A leucine sits at the end of an acid-rich stretch of loop on this target, offering a hydrophobic foothold among polar neighbours. The target is an MJ0936-family phosphoesterase from Halobacillus, and the binder is a nanobody. All structures and binding effects described here came from computation, not experiment.

Target sequence: MKRMAVMTDVHGNIYALQAVLRDIRKQHVDRLYCMGDIIGIGPFSNQVCEWFYSLKDTEIVRGNHDEAVLALINGEPYPESRINVQEHHQWVADRLYKRYAKWMERLPRQIVTKIEARTFQFTHYPMDTKSSLLPISEDPFDQLVPPNGENFSQLDGLEAETVLCFGHDHDVHHFSMNERVFFNPGSLGCYDEPYARYGIIEIDGRKVRFMKRRVPYPMDTYVEHLNRIDFPRKEVILKLFQKNRRTHHDTTEAHRISSNHYNE

Starting nanobody: QLQLVESGGGLVQAGGSLRLSCTASGRTFIMGWFRQGPGKEREFVARISRNGIRKYYADSVKGRFTISRDNAKNTLYLQMNSLKSEDTAVYYCAAVKAVGFGSSYEFDSWGKGTRVTVSS

Predicted structure:
Amino acid sequence: MKRMAVMTDVHGNIYALQAVLRDIRKQHVDRLYCMGDIIGIGPFSNQVCEWFYSLKDTEIVRGNHDEAVLALINGEPYPESRINVQEHHQWVADRLYKRYAKWMERLPRQIVTKIEARTFQFTHYPMDTKSSLLPISEDPFDQLVPPNGENFSQLDGLEAETVLCFGHDHDVHHFSMNERVFFNPGSLGCYDEPYARYGIIEIDGRKVRFMKRRVPYPMDTYVEHLNRIDFPRKEVILKLFQKNRRTHHDTTEAHRISSNHYNE
Amino acid sequence: QLQLVESGGGLVQAGGSLRLSCTASGRTFIMGWFRQGPGKEREFVARISRNGIRKYYADSVKGRFTISRDNAKNTLYLQMNSLKSEDTAVYYCAAVKAVGFGSSYEFDSWGKGTRVTVSS
């Protein structure tokens, strides 16, 4: 039997990350997997990177925020779809220590590995083969449709009976299709309740069990700290921690105005 | 404000074809088509990524409809073949203007629609 911690979308929230890492020490896991977006949104990029840079038995993939910041650092094209937050990503890029930028450049977009009798895939968001070769400026991580079995059935290259762990969408997702399991524990760092989310996966042979954990953390202290820092798009970011946030859906009710504070 | 103008609707016999167009007044990211039949709620038809590589269709139109786009003209297309009476609806163009910090693409801009009537 193997026991793994999985997390995603830390987004510079050092307060949430520290609480989760303390909880993980009590869970006796064999490895930790992070599905990316460790930086961007929250302002504590270097502190979050320091943890991941130093952690043992940890595998990390890059997310779209990570790659967008790296593009600015490296003078590479930035994704035009994100023009409204480029100033924020530039602020992060200007302050990220070079050792973390170099380390992040070496991270893969996906990890495919066999754990016990099952294939596991860890990625920020599942991509078809053609998209997986695109630079960040061409939006390889775009979420065309909501995550569900039917929508993900269009992916090529996915092995039978794969457990696919992903992020990018900040909500929790857990569904199965054709003996494949898809799991997103929800954003660790961006949730409007005072809990940091992550997952524990147990595998014994072919049998897989998922546990969704919610860890208390001092969110009010984090928000107070954000208010004291001057950084681009702070007002939009602060709204992510307000209780009136709505979940985005692609439904027959698409004529409803679904405000996502992220798009402001 | 982003403006979306649909065209190409009309009356067509079952088994026939129509091509819808939607011209955007500016740059768009993800675009899509929705439709609303008589007495029905608006339903998803198709959507397409900015670079045109990824396309997704409702099961009811898969194999019969093709979505495409021309970013140089800011124009979205829907080629509708093998039309059925149940395809009768007002067809709406939808777009995502920009994504911001988010991971989800919600349609924030909508056209006024173009009517398609399929006669038997």
């Amino acid at each position: 039997m193997k026991r793994m911690a999985v997390m995603t979308d830390v987004h510079g929230n050092i307060y949430a990350l520290q609480a989760v890492l303390r909880d993980i020490r009590k869970q006796h896991v064999d490895r930790l997997y992070c599905m990316g977006d460790i930086i961007g949104i929250g302002p504590f990029s270097n502190q979050v990177c320091e943890w991941f840079y130093s952690l043992k038995d940890t595998e990390i993939v890059r997310g779209n925020h990570d790659e967008a910041v790296l593009a600015l650092i490296n003078g590479e094209p930035y994704p035009e779809s994100r023009i409204n937050v480029q100033e924020h990503h530039q602020w992060v890029a200007d302050r990220l220590y070079k050792r973390y930028a170099k380390w992040m450049e070496r991270l893969p977009r996906q990890i495919v590995t066999k754990i016990e009798a099952r294939t596991f895939q860890f990625t920020h968001y599942p991509m078809d083969t053609k998209s997986s070769l695109l630079p960040i400026s061409e939006d390889p991580f775009d979420q065309l449709v909501p995550p569900n079995g039917e929508n993900f059935s269009q992916l090529d290259g996915l092995e039978a009976e794969t457990v696919l762990c992903f992020g990018h969408d900040h909500d929790v997702h857990h569904f199965s299709m054709n003996e494949r399991v898809f799991f997103n524990p929800g954003s660790l760092g961006c949730y409007d309740e005072p809990y940091a989310r992550y997952g524990i996966i147990e595998i014994d042979g072919r049998k897989v069990r998922f546990m969704k954990r919610r860890v208390p953390y001092p969110m009010d202290t984090y928000v107070e700290h954000l208010n004291r820092i001057d950084f681009p798009r702070k007002e939009v970011i602060l709204k992510l921690f307000q209780k009136n946030r709505r979940t985005h859906h692609d439904t027959t009710e698409a004529h409803r105005i679904s405000s996502n504070h992220y798009n402001e | 404000q982003l403006q979306l103008v649909e065209s190409g609707g009309g009356l067509v016999q079952a088994g026939g074809s129509l091509r819808l167009s939607c011209t955007a007044s500016g740059r768009t990211f993800i675009m899509g088509w929705f439709r609303q039949g008589p007495g029905k709620e608006r339903e998803f038809v198709a959507r397409i990524s900015r670079n045109g590589i990824r396309k997704y269709y409702a099961d009811s139109v898969k194999g019969r409809f093709t979505i495409s786009r021309d970013n140089a003209k800011n124009t979205l297309y829907l080629q509708m073949n093998s039309l059925k009476s149940e395809d009768t609806a007002v067809y709406y163009c939808a777009a995502v203007k920009a994504v911001g910090f988010g991971s989800s693409y919600e349609f924030d801009s909508w056209g006024k629609g173009t009517r398609v009537t399929v006669s038997s």

Numbering runs sequentially along each chain, not by an antibody scheme. The leucine is target Leu144, and the starting nanobody, the first lead, approached it with its CDR1 and CDR2 regions.

## Trial 1: Positions 47, 56 and 101

With Arg47→Tyr, Tyr56→Val and Phe101→Ile, the design ranked far worse than the start. Binder Arg47 had rested on target Leu144, binder Tyr56 on target Val145, and CDR3's Phe101 in a largely hydrophobic target pocket including Ile41, Val85, Val236 and Ile237. The mutant could not be placed reliably, and no single mutation can be blamed.

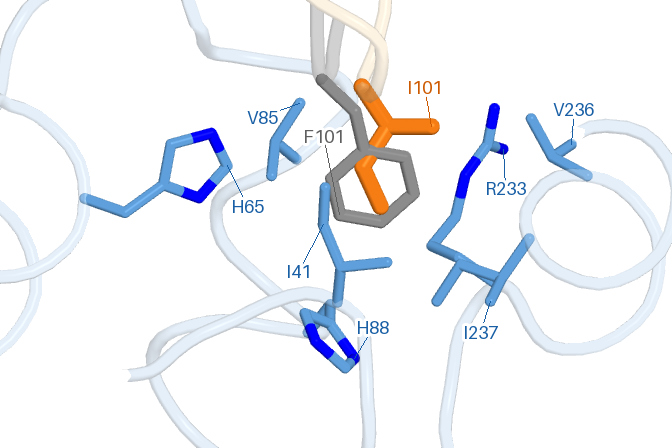
Phe101→Ile near target Ile41, Val85, Val236 and Ile237, with the old side chain gray, the new one orange and target residues blue. Throughout, dashed lines are the polar contacts of just the one model drawn; a bond that most other predictions lack is treated as absent in the text.

## Trial 2: Position 55

Lys55→Met left predicted affinity about the same and was not kept. Either side chain only grazed target Leu144, which probably explains why removing the charge mattered little.

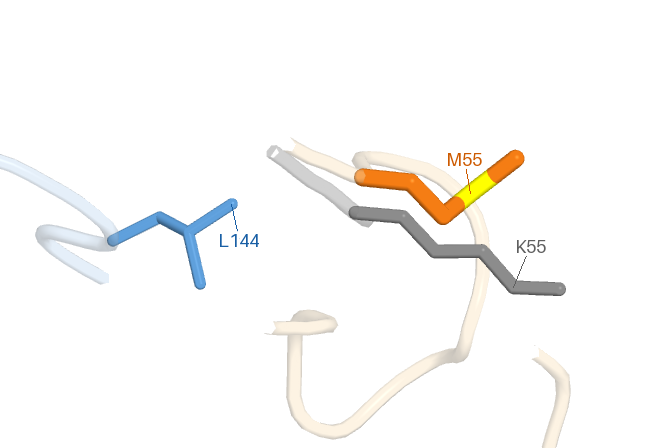
Lys55→Met beside target Leu144.

## Trial 3: Positions 54, 105 and 106

The modelled interface deteriorated with Arg54→His, Tyr105→Glu and Glu106→Ser. The histidine hydrogen-bonded to target Asp128 instead of the Asp142 backbone, and neither new CDR3 residue kept a steady contact. The nanobody shifted, taking its Ile30 and Arg47 off target Leu144. Glutamate may also have been a poor substitute for a ring that had lain against the target's acidic Asp142.

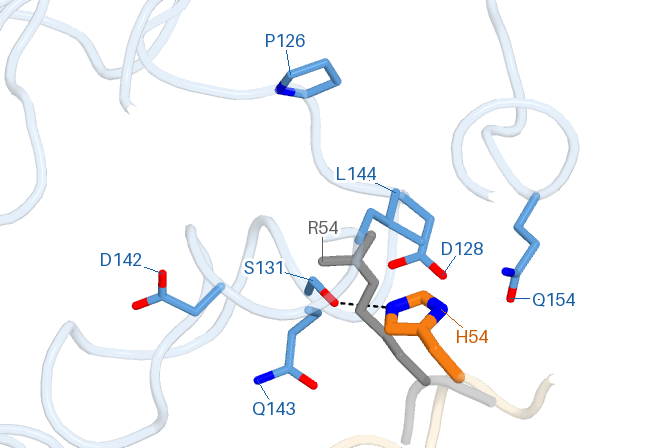
Arg54→His with target Asp128, Asp142, Gln143 and Leu144.

## Trial 4: Positions 29 and 54

Phe29→Tyr with Arg54→Lys ranked better and became the current lead. In CDR1, tyrosine kept the ring's contacts with target Ser81 and Asp139, adding packing and a hydrogen bond to Asp142. Lysine, like arginine, bonded to the target's Asp142 backbone and leaned on Leu144. The new hydroxyl is a plausible source of the gain, but neither mutation was tested alone.

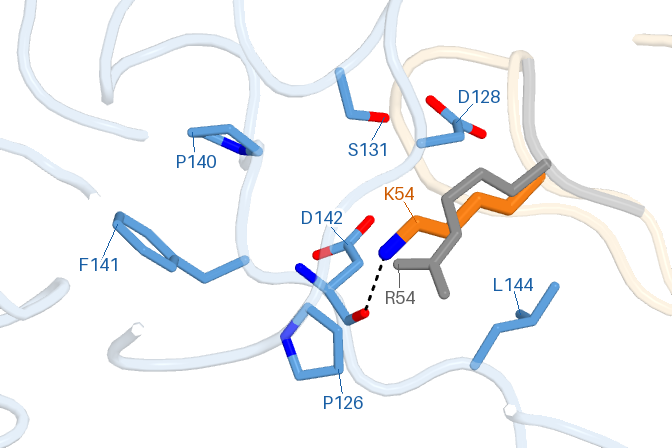
Arg54→Lys with target Pro126, Asp142 and Leu144.

## Trial 5: Positions 56 and 101

After Tyr56→Leu and Phe101→Tyr, predicted affinity was far lower than the current lead's. Leucine lost the packing against target Val145. Binder Tyr101 still met target Val85 and Val236 and reached Leu240, but lost the rest of the pocket and the backbone hydrogen bonds to target His65 and Arg82. The pocket may not accommodate a hydroxyl, though either mutation could have contributed.

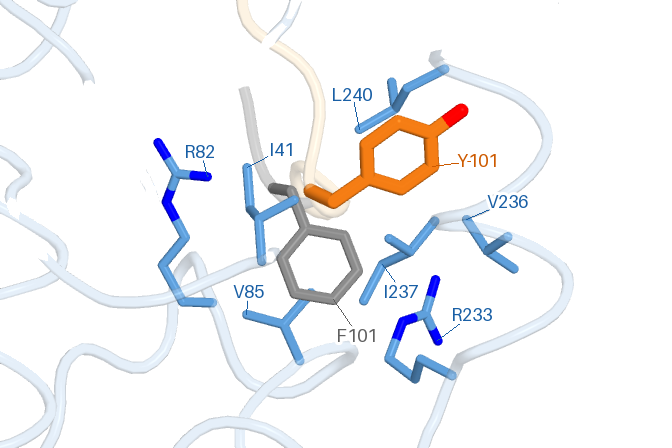
Phe101→Tyr with target Val85, Val236 and Leu240.

## Trial 6: Position 47

Arg47→His, at the edge of CDR2, weakened the modelled interaction. Both residues lay against target Leu144, and binder Tyr105 even gained contact there, so the contacts do not explain the loss.

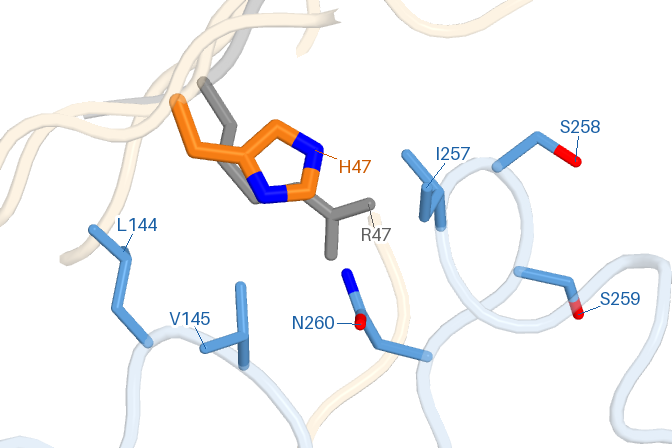
Arg47→His near target Leu144, Val145 and Ser258.

## Trial 7: Positions 54 and 99

Lys54→Arg with Val99→Pro ranked worse. Binder Val99 had made a backbone hydrogen bond with target Ser81, which disappeared with proline, a residue that has no amide hydrogen and restricts loop shape. The pose shifted, binder Phe101 lost its bond to target Arg82, and the restored arginine no longer rested on target Leu144. Distortion of CDR3 is one plausible cause.

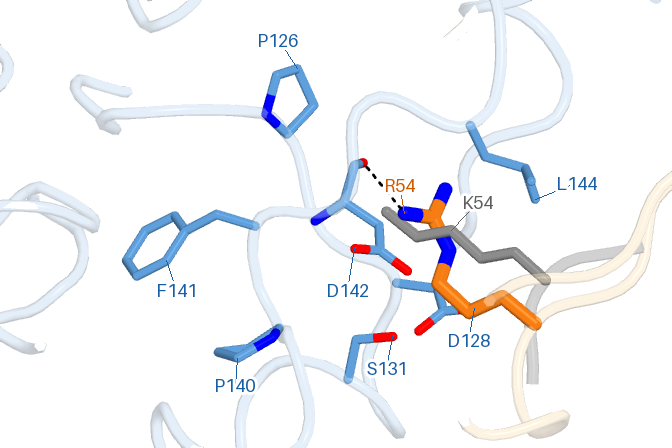
Lys54→Arg with target Asp142 and Leu144.

## Trial 8: Positions 101 and 104

Phe101→Thr and Ser104→Thr made the modelled interaction far weaker, leaving no dependable binding pose. Binder Ser104 had only brushed the target, so suspicion falls mainly on position 101, where a small polar threonine could hardly fill the space of a phenyl ring.

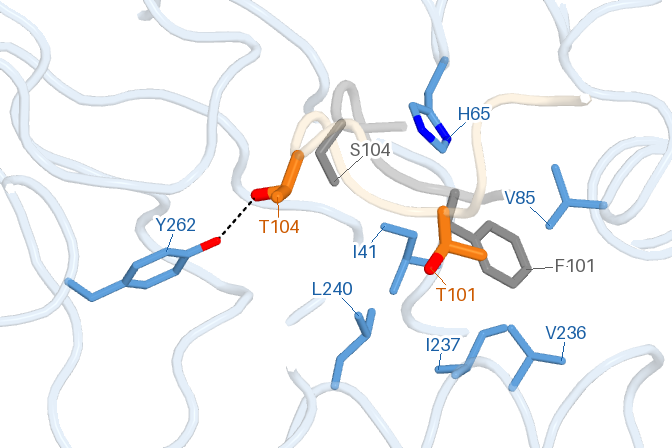
Phe101→Thr and Ser104→Thr with target Ile41, His65, Val85 and Val236.

## Trial 9: Positions 29, 54 and 107

Tyr29→Phe, Lys54→Arg and Phe107→Tyr lowered predicted affinity. The first two undid trial 4, while position 107 had no lasting target contact either way. The hydrogen bond from binder position 29 to target Asp142 vanished, as did one from binder Asn51 to the target's Glu138 backbone. This supported the Tyr29 and Lys54 pair without separating their effects.

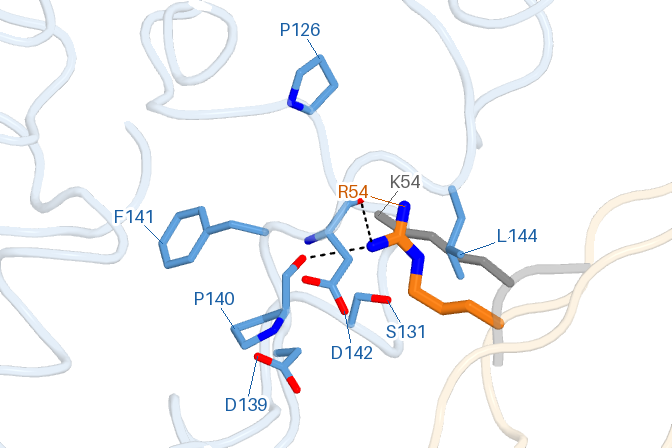
Lys54→Arg with target Pro126, Asp142 and Leu144.

## Trial 10: Position 104

With Ser104→Met, the design ranked worse. Serine had skimmed target Asn260 and Asn263, whereas methionine found no steady partner. So small a change in contacts explains little, although a greasy side chain may be ill suited to these polar surroundings.

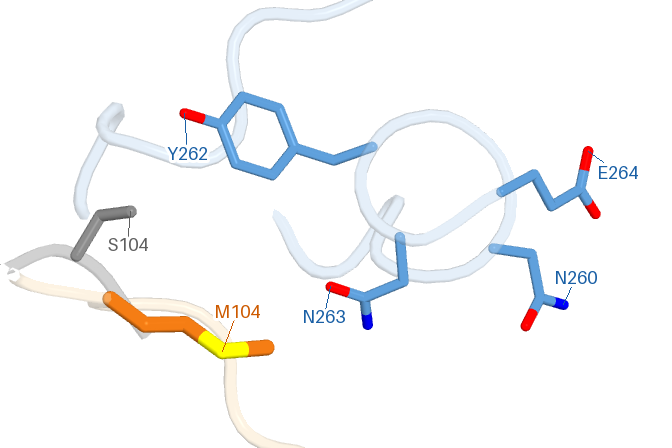
Ser104→Met near target Asn260, Tyr262 and Asn263.

## Trial 11: Position 29

Tyr29→Asn made the modelled interface deteriorate sharply. The shorter side chain scarcely reached target Ser81 and Asp139 and lost Asp142 altogether. New contacts between binder Phe101 and target Tyr262 did not compensate. A polar group was apparently insufficient without the ring's reach and surface.

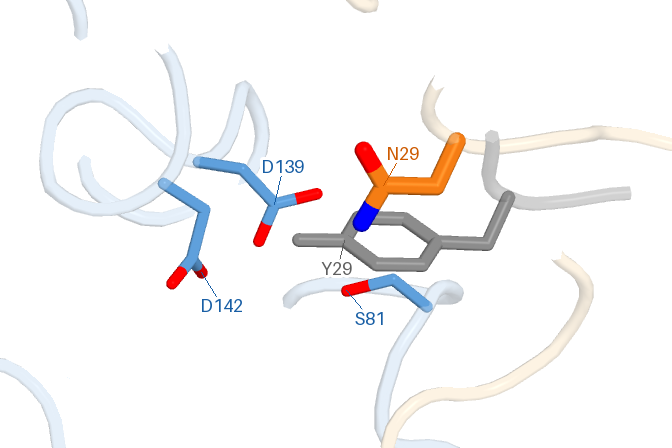
Tyr29→Asn with target Ser81, Asp139 and Asp142.

## Trial 12: Position 104

Ser104→Arg raised predicted affinity and was carried into the current lead. Arginine formed salt bridges with target Asp169 and Asp171, an acidic pair that neither serine nor methionine had engaged. Length combined with positive charge probably made the difference, outweighing a lost hydrogen bond between binder Ser103 and the target's His168 backbone.

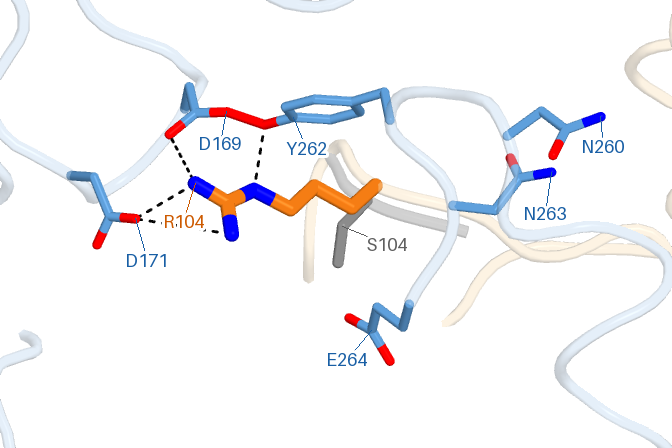
Ser104→Arg with target Asp169, Asp171 and Asn260.

## Trial 13: Positions 29 and 53

Tyr29→Leu with Ile53→Val ranked far worse than the current lead. Leucine retained only target Ser81, and the shorter valine let go of target Lys130 and Ser131. The nanobody shifted, its Ile30 and Arg47 moving from target Leu144 to Tyr262. This fitted a preference for a ring at position 29, though valine may share the blame.

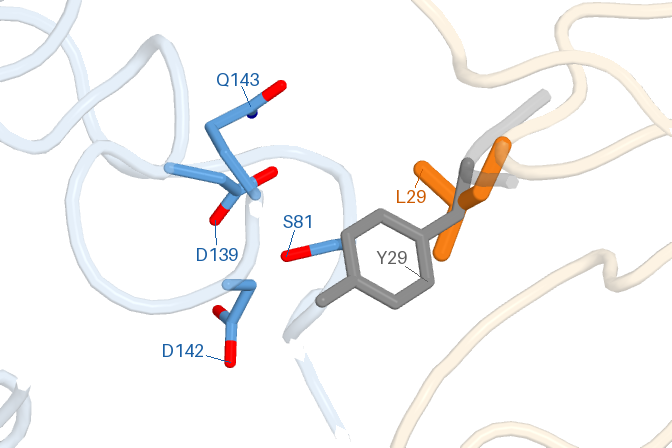
Tyr29→Leu with target Ser81, Asp139 and Asp142.

## Trial 14: Positions 48, 103 and 105

Ile48→Met, Ser103→Pro and Tyr105→Phe strengthened the modelled interaction, and all were kept. Proline gave up a hydrogen bond to target Gln143 but extended its packing to Asp169, and may have stiffened CDR3. Phenylalanine lost tyrosine's bond to the target's Leu144 backbone, while position 48 stayed peripheral. Target Asp142 now hydrogen-bonded to binder Ser49 and Asn51 instead of Tyr29. The gain cannot be assigned to any one mutation.

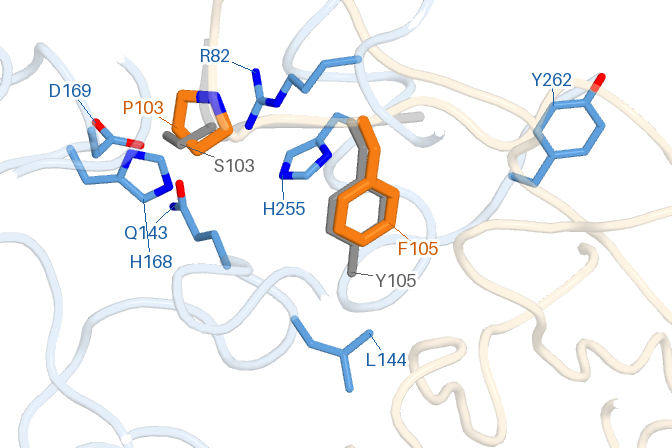
Ser103→Pro and Tyr105→Phe with target Gln143, Leu144, His168 and Asp169.

## What the predictions favor

The best design came from trial 14 and ranked far better than the start, with a confidently predicted interface. It carried Phe29→Tyr, Ile48→Met, Arg54→Lys, Ser103→Pro, Ser104→Arg and Tyr105→Phe.

Final nanobody: QLQLVESGGGLVQAGGSLRLSCTASGRTYIMGWFRQGPGKEREFVARMSRNGIKKYYADSVKGRFTISRDNAKNTLYLQMNSLKSEDTAVYYCAAVKAVGFGPRFEFDSWGKGTRVTVSS

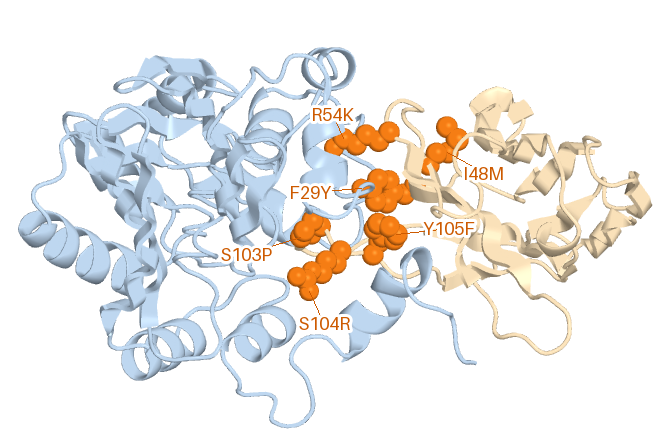
The final complex, with the target pale blue, the binder pale orange and side chains that differ from the start as orange spheres.

The predictions favor phenylalanine at binder position 101 for the hydrophobic pocket: every design replacing it fared far worse, though each carried other mutations. Around it, they favor a backbone at positions 99 to 102 that can hydrogen-bond to target Ser81 and Arg82. For the target's acidic patches, they favor an aromatic ring at binder position 29, best seen as tyrosine alongside Lys54, and a long, positive arginine at 104. They also favor keeping binder Ile30, Arg47 and Lys54 around target Leu144, flanked by binder Ile53 and Tyr56.

The predictions argue against nonaromatic residues at binder position 29, histidine at 47 and methionine at 104. On weaker evidence, from combined mutations, they accept proline at 103 but disfavor proline at 99 and glutamate at 105.